The target is a Roadblock/LAMTOR2 domain-containing protein from the Terrabacteria group.

Target sequence: MALRTLLQELILDDARAAAVGGMDGTLVEAVVKEGGVDLGRMAADLATLMKLGAFCARKLDGGDLDAVSVTMDRLALLVMALTPEHFVAVVLRAGGNVARARLAIKKRRSELVEQLT

Starting antibody Fv, heavy chain (HC) and light chain (LC), each numbered sequentially: VH: EVQLQESGPSLVKPSQTLSLTCSVTGDSVSSGYWSWIRKFPGNKLEYMGYIYYTGYTSYHPSLKSRISITRDTSKNQYYLQLNSVTTEDTATYYCASSGLDVWGAGTTVTVSS VL: DIVLTQSPATLSVTPGDSVSLSCRASQSILFDLHWYQQKSHESPRLLIKYVDYLESGIPSRFSGSGSGTDFTLSINSVETEDFGMYFCQQNYNGKVTFGGGTKLEIK

Here is the predicted structure of the unmutated complex.
Amino acid sequence: MALRTLLQELILDDARAAAVGGMDGTLVEAVVKEGGVDLGRMAADLATLMKLGAFCARKLDGGDLDAVSVTMDRLALLVMALTPEHFVAVVLRAGGNVARARLAIKKRRSELVEQLT
Amino acid sequence: EVQLQESGPSLVKPSQTLSLTCSVTGDSVSSGYWSWIRKFPGNKLEYMGYIYYTGYTSYHPSLKSRISITRDTSKNQYYLQLNSVTTEDTATYYCASSGLDVWGAGTTVTVSS
Amino acid sequence: DIVLTQSPATLSVTPGDSVSLSCRASQSILFDLHWYQQKSHESPRLLIKYVDYLESGIPSRFSGSGSGTDFTLSINSVETEDFGMYFCQQNYNGKVTFGGGTKLEIK
């Protein structure tokens, strides 16, 4: 499937998993590198994270939420809006380049969104 | 300061296509998402759908077979097209910015033979 | 679709009265609930976003409360300019819906 292939392209040397989910908590598609994190099982939790981020963005008069990143001891998580109804998430290894991952998603945003129609 | 203004016909005959324009100033239709909402007689609001800056659209399920939302970024405008209208499509039509923060003044469209 | 049910449909009051308008969601929407005012011949005006955050320029006599499925808009000491329609709106999953509205009218 074209969406799955696009998600596999987001998995770089330092990436472990990628997924597209709905703001309603549904999973659209997920890919994982060997022994990686199962983002598919977290679709509802990732949607909640994005809703809280959107809440903050709107309360701060910051407009629409673009992205949330969470850096951790062993991993980094980046979740980015694709449409008002969808997001893409990527998990990186510790010390992974979140800015590079964000750019990689931005470069592919139109293609990812096209696969959601 | 963001401003939106609807334009188009005030009268459309049944079975025809309703076409409306939203002109945006103070912001770009190349970012965020842009909505159409209508208000029926009796004060009922219906969210019709949006166009995202990428060109992605999402529509109300009851309208999906006959609605189209498009944009022209060079004119900073976006458009509503509603096919095969009936008297039940008589309403005031609004365009609105992301988050429905800013609304146009609205344009009343009557569908009548 | 997430259905928002507003009650009462009509509320008749005298200026100076304090009132509460109800909005109930068909499922939890956490705090993704917003309130609009619409006076005759005007477009809707955003009053409150995310349950309780007053928009700039909205009088402090307006307040909001609630969470999950039950939400309230309160007006402390209604003024003559407050009469009109009030709508709640949600966007919990990117698919916007509105409540049926409450008409606030002079007794």

All structures, contacts and changes in binding described here were computed by a model that scores predicted interfaces; none was measured.

## Trial 1: HC Y50R / LC K49L

The first trial altered both chains of the starting design. HC Tyr50, in CDR-H2, packed against target Pro84 and Glu85 and hydrogen-bonded to Glu85. LC Lys49, a framework residue, hydrogen-bonded to the backbone of target Arg58. The pair of substitutions is computed to be strongly unfavorable, and the starting design was kept. The model found no reliable placement for the variant, so its new contacts cannot be read. One likely factor is that leucine's side chain cannot form the hydrogen bond that Lys49 made.

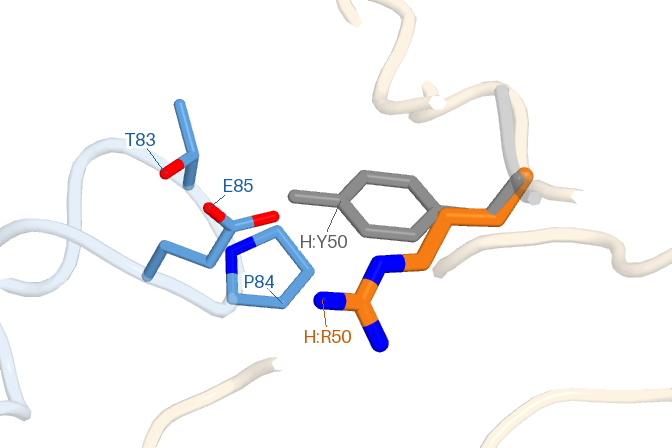
HC Y50R laid onto the starting pose, with the old side chain gray, the new one orange and target Thr83, Pro84 and Glu85 blue. Only one of the repeated predictions is pictured each time, with dashes for its possible hydrogen bonds; only those that persist from model to model count as bonds in the text.

## Trial 2: LC F31I / LC Y53L

Both substitutions fell in the light chain. Phe31, in CDR-L1, packed on target Leu52 and Phe55. Tyr53, in CDR-L2, lay against target Lys59 and hydrogen-bonded to its backbone. Together the changes are predicted to diminish binding, and the starting design stayed in place. No trustworthy pose emerged. Both replacements gave up an aromatic ring, and leucine also lost the hydroxyl of Tyr53, which may have contributed.

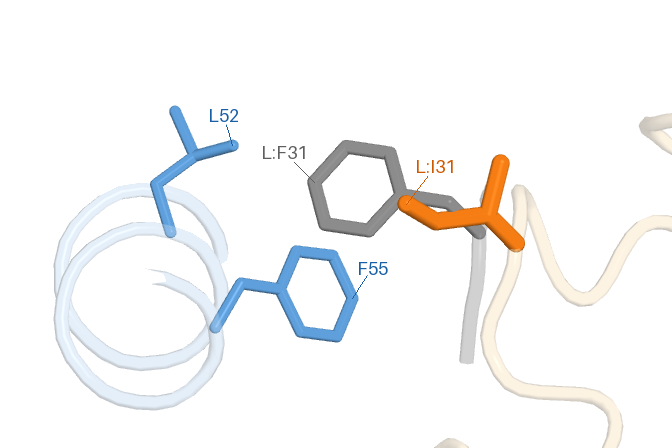
LC F31I beside target Leu52 and Phe55.

## Trial 3: HC G99Y / LC Y53L

HC Gly99, in CDR-H3, made only marginal contact with target Arg58. LC Tyr53 had the Lys59 contacts described above. This combination is computed to be roughly neutral, so the best design so far did not change. The new HC Tyr99 packed on target Arg58 and Asp64 and hydrogen-bonded to Asp64, while LC Leu53 still rested on Lys59. Hydrogen bonds from HC Ser98 to Asp64 and from LC Lys49 to the Arg58 backbone disappeared, so gains and losses may have offset one another.

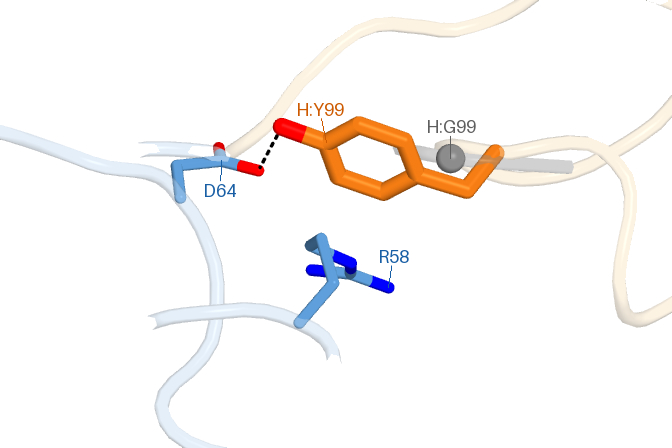
HC G99Y beside target Arg58 and Asp64.

## Trial 4: HC Y33R / LC Y50L

HC Tyr33, in CDR-H1, packed on target Asp64 and Pro84. LC Tyr50, in CDR-L2, packed on target Phe55 and Arg58. Replacing both is predicted to boost binding, and the variant became the best design so far. HC Arg33 kept only the Pro84 contact, whereas LC Leu50 touched Phe55, Arg58 and Lys59. The salt bridge between HC Asp101 and target Arg58 was lost, so charge pairing there does not explain the gain. A plausible contributor is leucine's hydrophobic side chain against Phe55, though the trial does not separate the two changes.

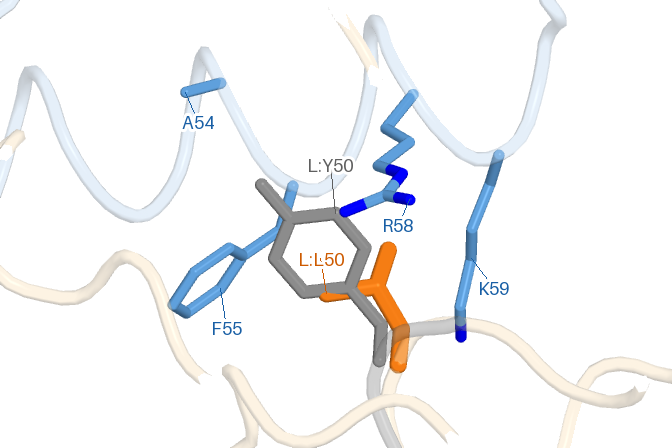
LC Y50L near target Ala54, Phe55, Arg58 and Lys59.

## Trial 5: HC R33K / HC Y56H / LC L50Y

Three substitutions were made on the new best design. HC Arg33 touched target Pro84, and LC Leu50 covered Phe55, Arg58 and Lys59. HC Tyr56, in CDR-H2, packed on target Thr83, His86, Val113, Leu116 and Thr117. The set is computed to be highly unfavorable and was not carried forward. The interface could not be modelled with confidence. Histidine is smaller and more polar than tyrosine, so it may have served the broad contact at position 56 poorly, but the three effects cannot be told apart.

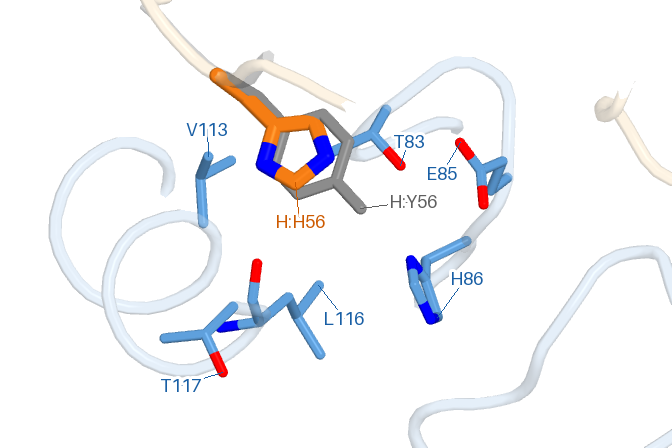
HC Y56H near target Thr83, Glu85, His86, Val113, Leu116 and Thr117.

## Trial 6: HC Y56F / LC F31R / LC D32E

HC Tyr56 had the five-residue contact just described. In CDR-L1, LC Phe31 and LC Asp32 both packed on target Phe55. The triple change is predicted to diminish binding, leaving the best design so far as it was. HC Phe56 retained all five contacts, LC Arg31 still touched Phe55, and LC Glu32 formed a salt bridge with target Arg58. Against that, LC His34 lost its hydrogen bond to Arg58, and LC Leu30 no longer met Phe55. The charge of Arg31 was probably a poor match for the hydrophobic Phe55.

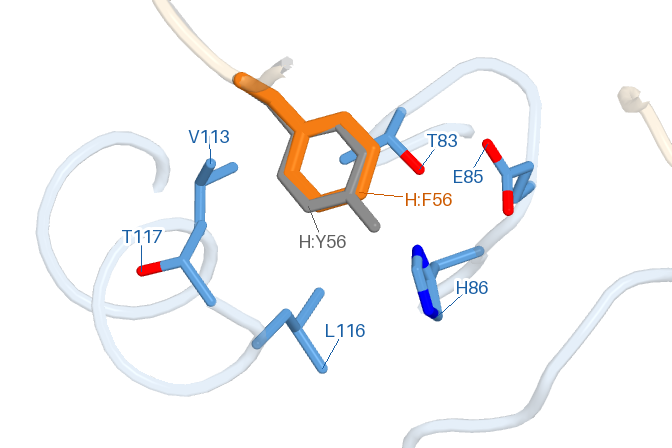
HC Y56F near target Thr83, Glu85, His86, Val113, Leu116 and Thr117.

## Trial 7: LC L50Y / LC Y92F

LC Leu50 packed on target Phe55, Arg58 and Lys59, and LC Tyr92, in CDR-L3, packed on target Lys51. The double substitution is computed to be unfavorable, and neither change was kept. Tyr50 lost the Lys59 contact, while Phe92 held its place on Lys51. Nearby, LC Leu30 and Asp32 lost their contacts with Phe55, and LC His34 lost its hydrogen bond to Arg58. The bulkier, more polar tyrosine may have suited the surface around Phe55 less well than leucine.

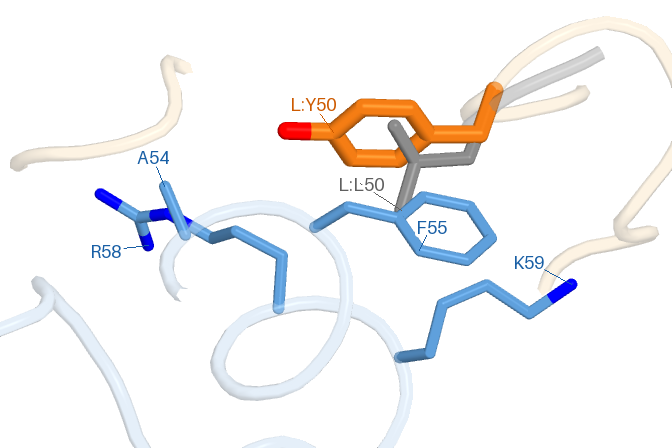
LC L50Y near target Ala54, Phe55, Arg58 and Lys59.

## Trial 8: HC S98Y / LC L50D

HC Ser98, in CDR-H3, hydrogen-bonded to target Asp64; LC Leu50 had its usual three contacts. The pair is predicted to diminish binding, so the best design so far stood. HC Tyr98 packed on target Gly63 and Asp64 without the hydrogen bond. LC Asp50 gained a salt bridge with Arg58 but no longer reached Lys59. The new charge pairing evidently did not compensate, perhaps because aspartate offers little hydrophobic surface to Phe55.

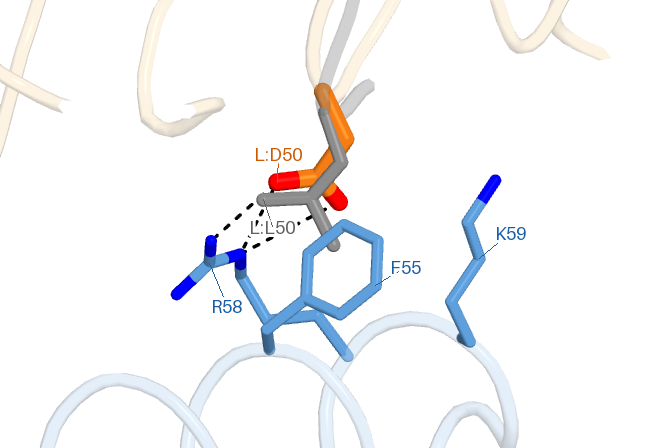
LC L50D near target Phe55, Arg58 and Lys59.

## Trial 9: HC G99Y / LC F31I

Both substitutions had appeared before, in other company. In this background the backbone of HC Gly99 hydrogen-bonded to target Arg58, and LC Phe31 packed on Phe55. The combination is computed to be favorable and became the best design so far. HC Tyr99 kept the backbone hydrogen bond, packed on Arg58 and Gly63, and hydrogen-bonded through its side chain to the Gly63 backbone. LC Ile31 still covered Phe55. The added contacts of Tyr99 probably helped, although the share owed to Ile31 is unknown.

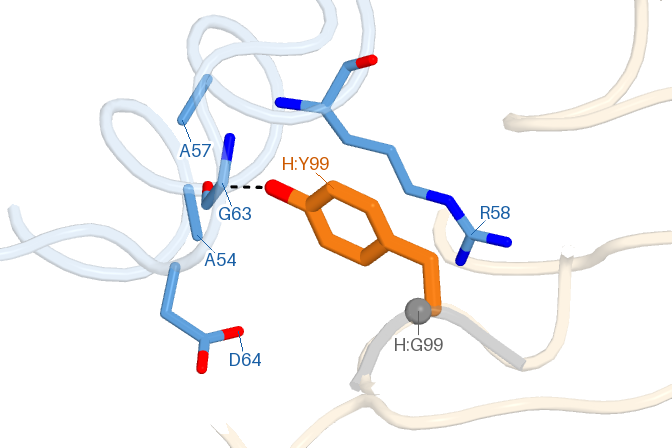
HC G99Y near target Ala54, Ala57, Arg58, Gly63 and Asp64.

## Trial 10: HC Y52K / HC Y99E

HC Tyr52, in CDR-H2, packed on target Thr83 and Pro84. HC Tyr99 had the Arg58 and Gly63 contacts just gained. Changing both is predicted to diminish binding severely, and the best design so far was retained. The model gave no dependable pose. Two aromatic side chains were exchanged for charged ones, and the lost packing is a reasonable, if unproven, explanation.

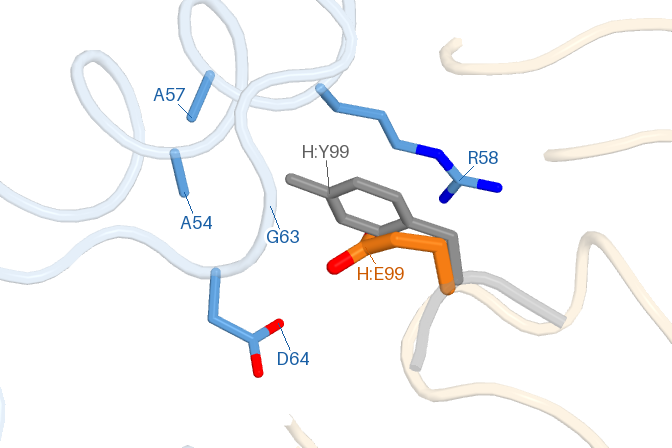
HC Y99E laid onto the earlier design's pose, with target Ala54, Ala57, Arg58, Gly63 and Asp64.

## Trial 11: LC Y92H / LC N93F

Both residues lie in CDR-L3. Tyr92 packed on target Lys51, while Asn93 packed on target Met23 and Asp24 and hydrogen-bonded to Lys51. The pair is computed to be unfavorable and was dropped. His92 stayed against Lys51 and added a backbone hydrogen bond to it. Phe93 kept Met23 and Asp24 but, having no polar group on its side chain, could not replace the hydrogen bond of Asn93, which may account for part of the loss.

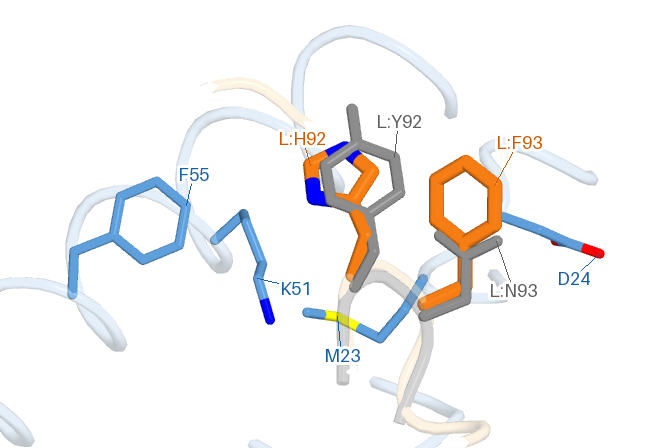
LC N93F and LC Y92H near target Met23, Asp24, Lys51 and Phe55.

## Trial 12: LC I31V / LC L50D

LC Ile31 packed on target Phe55, and LC Leu50 on Phe55, Arg58 and Lys59. The double change is predicted to diminish binding by a large margin, and the best design so far remained. Val31 still touched Phe55. Asp50 and the existing LC Asp32 both formed salt bridges with Arg58, yet the Lys59 contact vanished, as did those of LC Leu30 and Asp32 with Phe55. Again the likely cost was hydrophobic cover exchanged for charge.

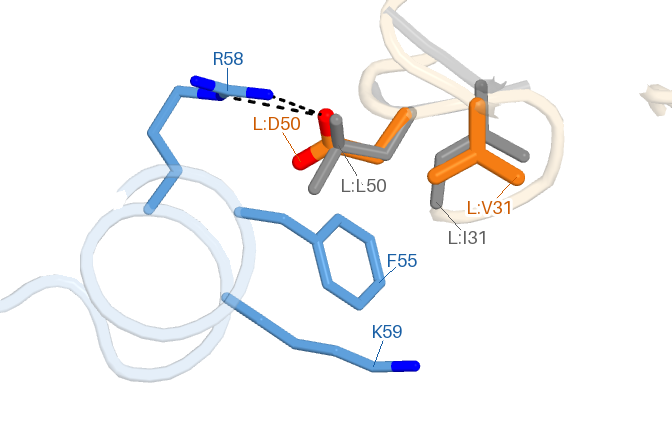
LC L50D and LC I31V near target Phe55, Arg58 and Lys59.

## Trial 13: LC H34Y / LC N93R

LC His34, in CDR-L1, packed on target Arg58 and hydrogen-bonded to it. LC Asn93 had its contacts with Met23, Asp24 and Lys51. The two substitutions are computed to be markedly unfavorable, and neither was carried forward. Tyr34 had almost no contact with Arg58. Arg93 kept Met23 and Asp24 but lost the hydrogen bond to Lys51; placing one positive charge near another may have been costly.

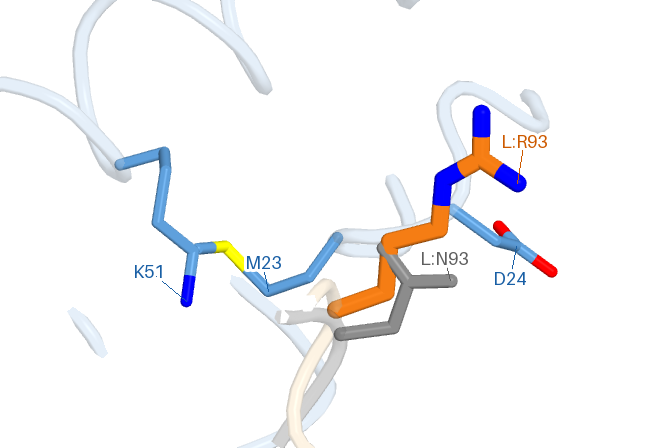
LC N93R near target Met23, Asp24 and Lys51.

## Trial 14: LC D52T / LC Y53L / LC Y92I

LC Asp52, in CDR-L2, had no steady contact with the target. LC Tyr53 packed on target Lys59, and LC Tyr92 on Lys51. The triple substitution is predicted to boost binding and became the best design so far. Thr52 remained without a lasting contact and Leu53 stayed on Lys59, but Ile92 now reached Phe55 as well as Lys51. That extra hydrophobic contact is a likely contributor, though the trial does not isolate it.

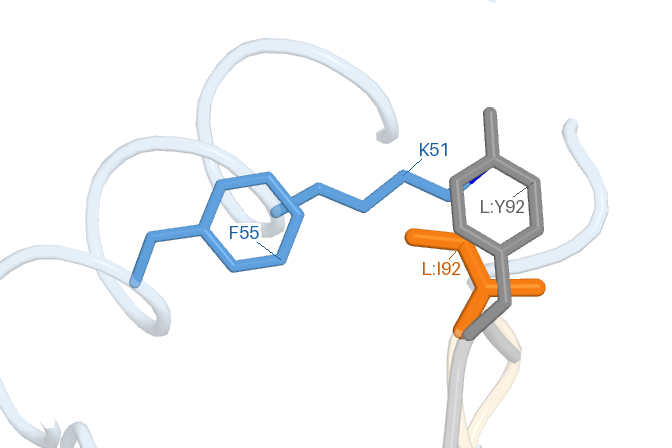
LC Y92I near target Lys51 and Phe55.

## Trial 15: HC R33K / HC Y52K

HC Arg33 packed on target Pro84, and HC Tyr52 on Thr83 and Pro84. Converting both to lysine is computed to be very unfavorable, so the best design so far was unchanged. No clear pose was obtained. Lysine preserves the positive charge at position 33, so the loss of the aromatic ring at position 52 may have mattered more.

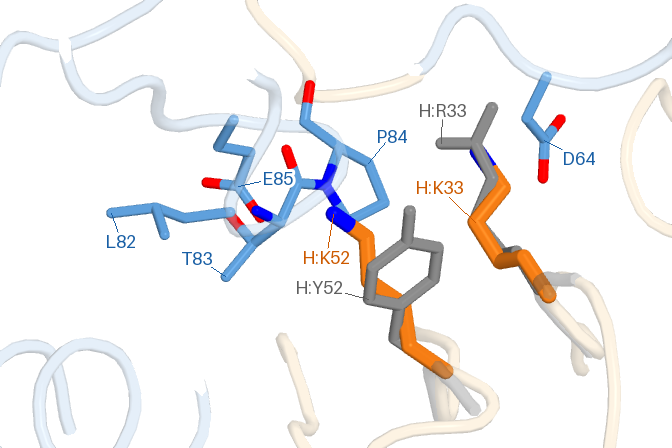
HC Y52K and HC R33K laid onto the earlier design's pose, with target Asp64, Leu82, Thr83, Pro84 and Glu85.

## Trial 16: HC R33L / LC L30S

HC Arg33 again contributed its Pro84 contact, and LC Leu30, in CDR-L1, packed on target Lys51 and Phe55. The pair is predicted to diminish binding greatly and was set aside. The model could not place the variant convincingly. Serine is small and polar, so it probably covered Phe55 less well than leucine.

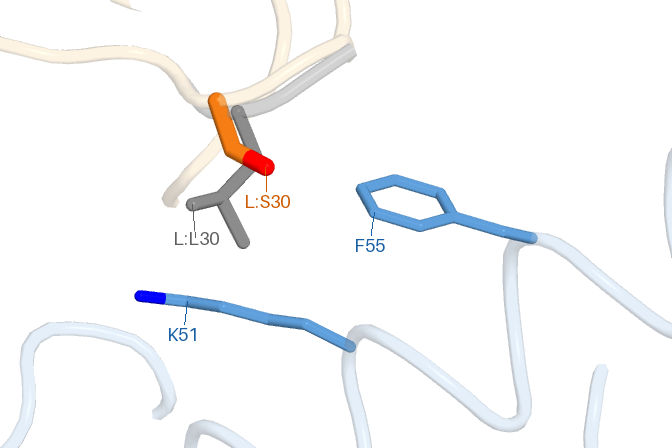
LC L30S laid onto the earlier design's pose, with target Lys51 and Phe55.

## Trial 17: LC L50Y / LC T52D

LC Leu50 packed on target Phe55, Arg58 and Lys59, and LC Thr52 had no steady contact. Together the substitutions are computed to be severely unfavorable, and the best design so far held. Tyr50 kept all three contacts, and Asp52 made none. However, LC Lys49 lost its packing on Arg58 and its salt bridge with target Asp61. That loss may explain part of the result, but not which substitution caused it.

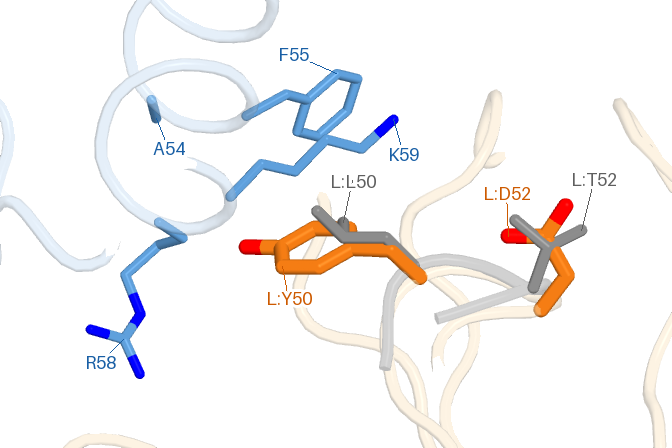
LC L50Y and LC T52D near target Ala54, Phe55, Arg58 and Lys59.

## Trial 18: LC D32A / LC L53I

LC Asp32 packed on target Phe55, and LC Leu53 on Lys59. The pair is predicted to diminish binding and was not adopted. Ala32 and Ile53 kept those contacts, and HC Arg33 even gained a salt bridge with target Asp64. The modelled contacts therefore do not explain the decline.

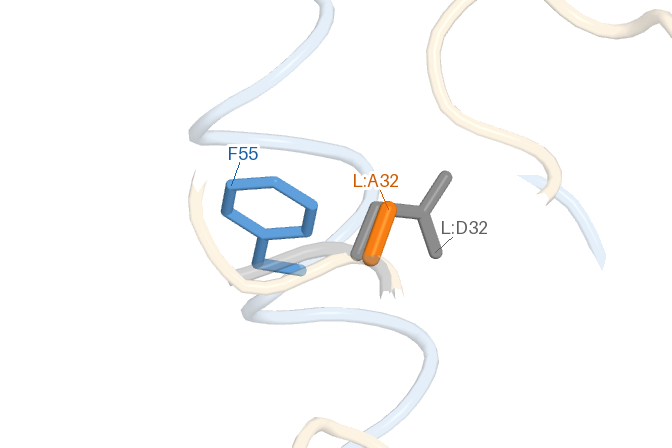
LC D32A beside target Phe55.

## The final design

The overall best was the design from Trial 14, which is predicted to bind far better than the starting antibody. It carries HC Y33R/G99Y and LC F31I/Y50L/D52T/Y53L/Y92I.

Final design: VH: EVQLQESGPSLVKPSQTLSLTCSVTGDSVSSGRWSWIRKFPGNKLEYMGYIYYTGYTSYHPSLKSRISITRDTSKNQYYLQLNSVTTEDTATYYCASSYLDVWGAGTTVTVSS VL: DIVLTQSPATLSVTPGDSVSLSCRASQSILIDLHWYQQKSHESPRLLIKLVTLLESGIPSRFSGSGSGTDFTLSINSVETEDFGMYFCQQNINGKVTFGGGTKLEIK

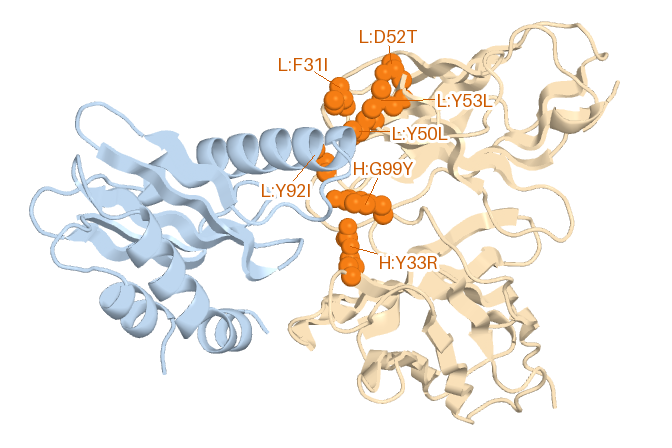
The whole final complex, with the target pale blue, the binder pale orange and the side chains that differ from the start shown as orange spheres.

## What this target wants from a binder

The predictions favor a hydrophobic light-chain surface around target Phe55, built from LC Leu30, Ile31, Leu50 and Ile92. Leucine at LC 50 has the most consistent support: it arrived with a gain, and every variant replacing it with tyrosine or aspartate scored worse, even where aspartate formed a salt bridge with Arg58. At LC 92, isoleucine came with a gain, whereas phenylalanine and histidine came with losses. The case for isoleucine at LC 31 is weaker, since the same substitution accompanied one loss and one gain. Leucine at LC 53 also depended on its partners.

Polar and charged residues appear useful at the edges. LC Asn93 and His34 hydrogen-bond to target Lys51 and Arg58, and LC Lys49 pairs with Asp61; each substitution tried at these positions accompanied a loss.

On the heavy chain, the predictions favor aromatic side chains in CDR-H2, where Tyr50, Tyr52 and Tyr56 cover target residues from Thr83 to Glu85 and the patch of His86, Val113 and Leu116. Tyrosine at HC 99 adds contacts with Arg58 and Gly63, though it was neutral in one combination. Arginine at HC 33 is favored over the lysine and leucine tried there, for reasons its modest contacts leave unclear.

What to avoid, on this evidence, is charge set against Phe55 or in place of the CDR-H2 tyrosines. Every trial combined substitutions, so these lessons about single positions remain provisional.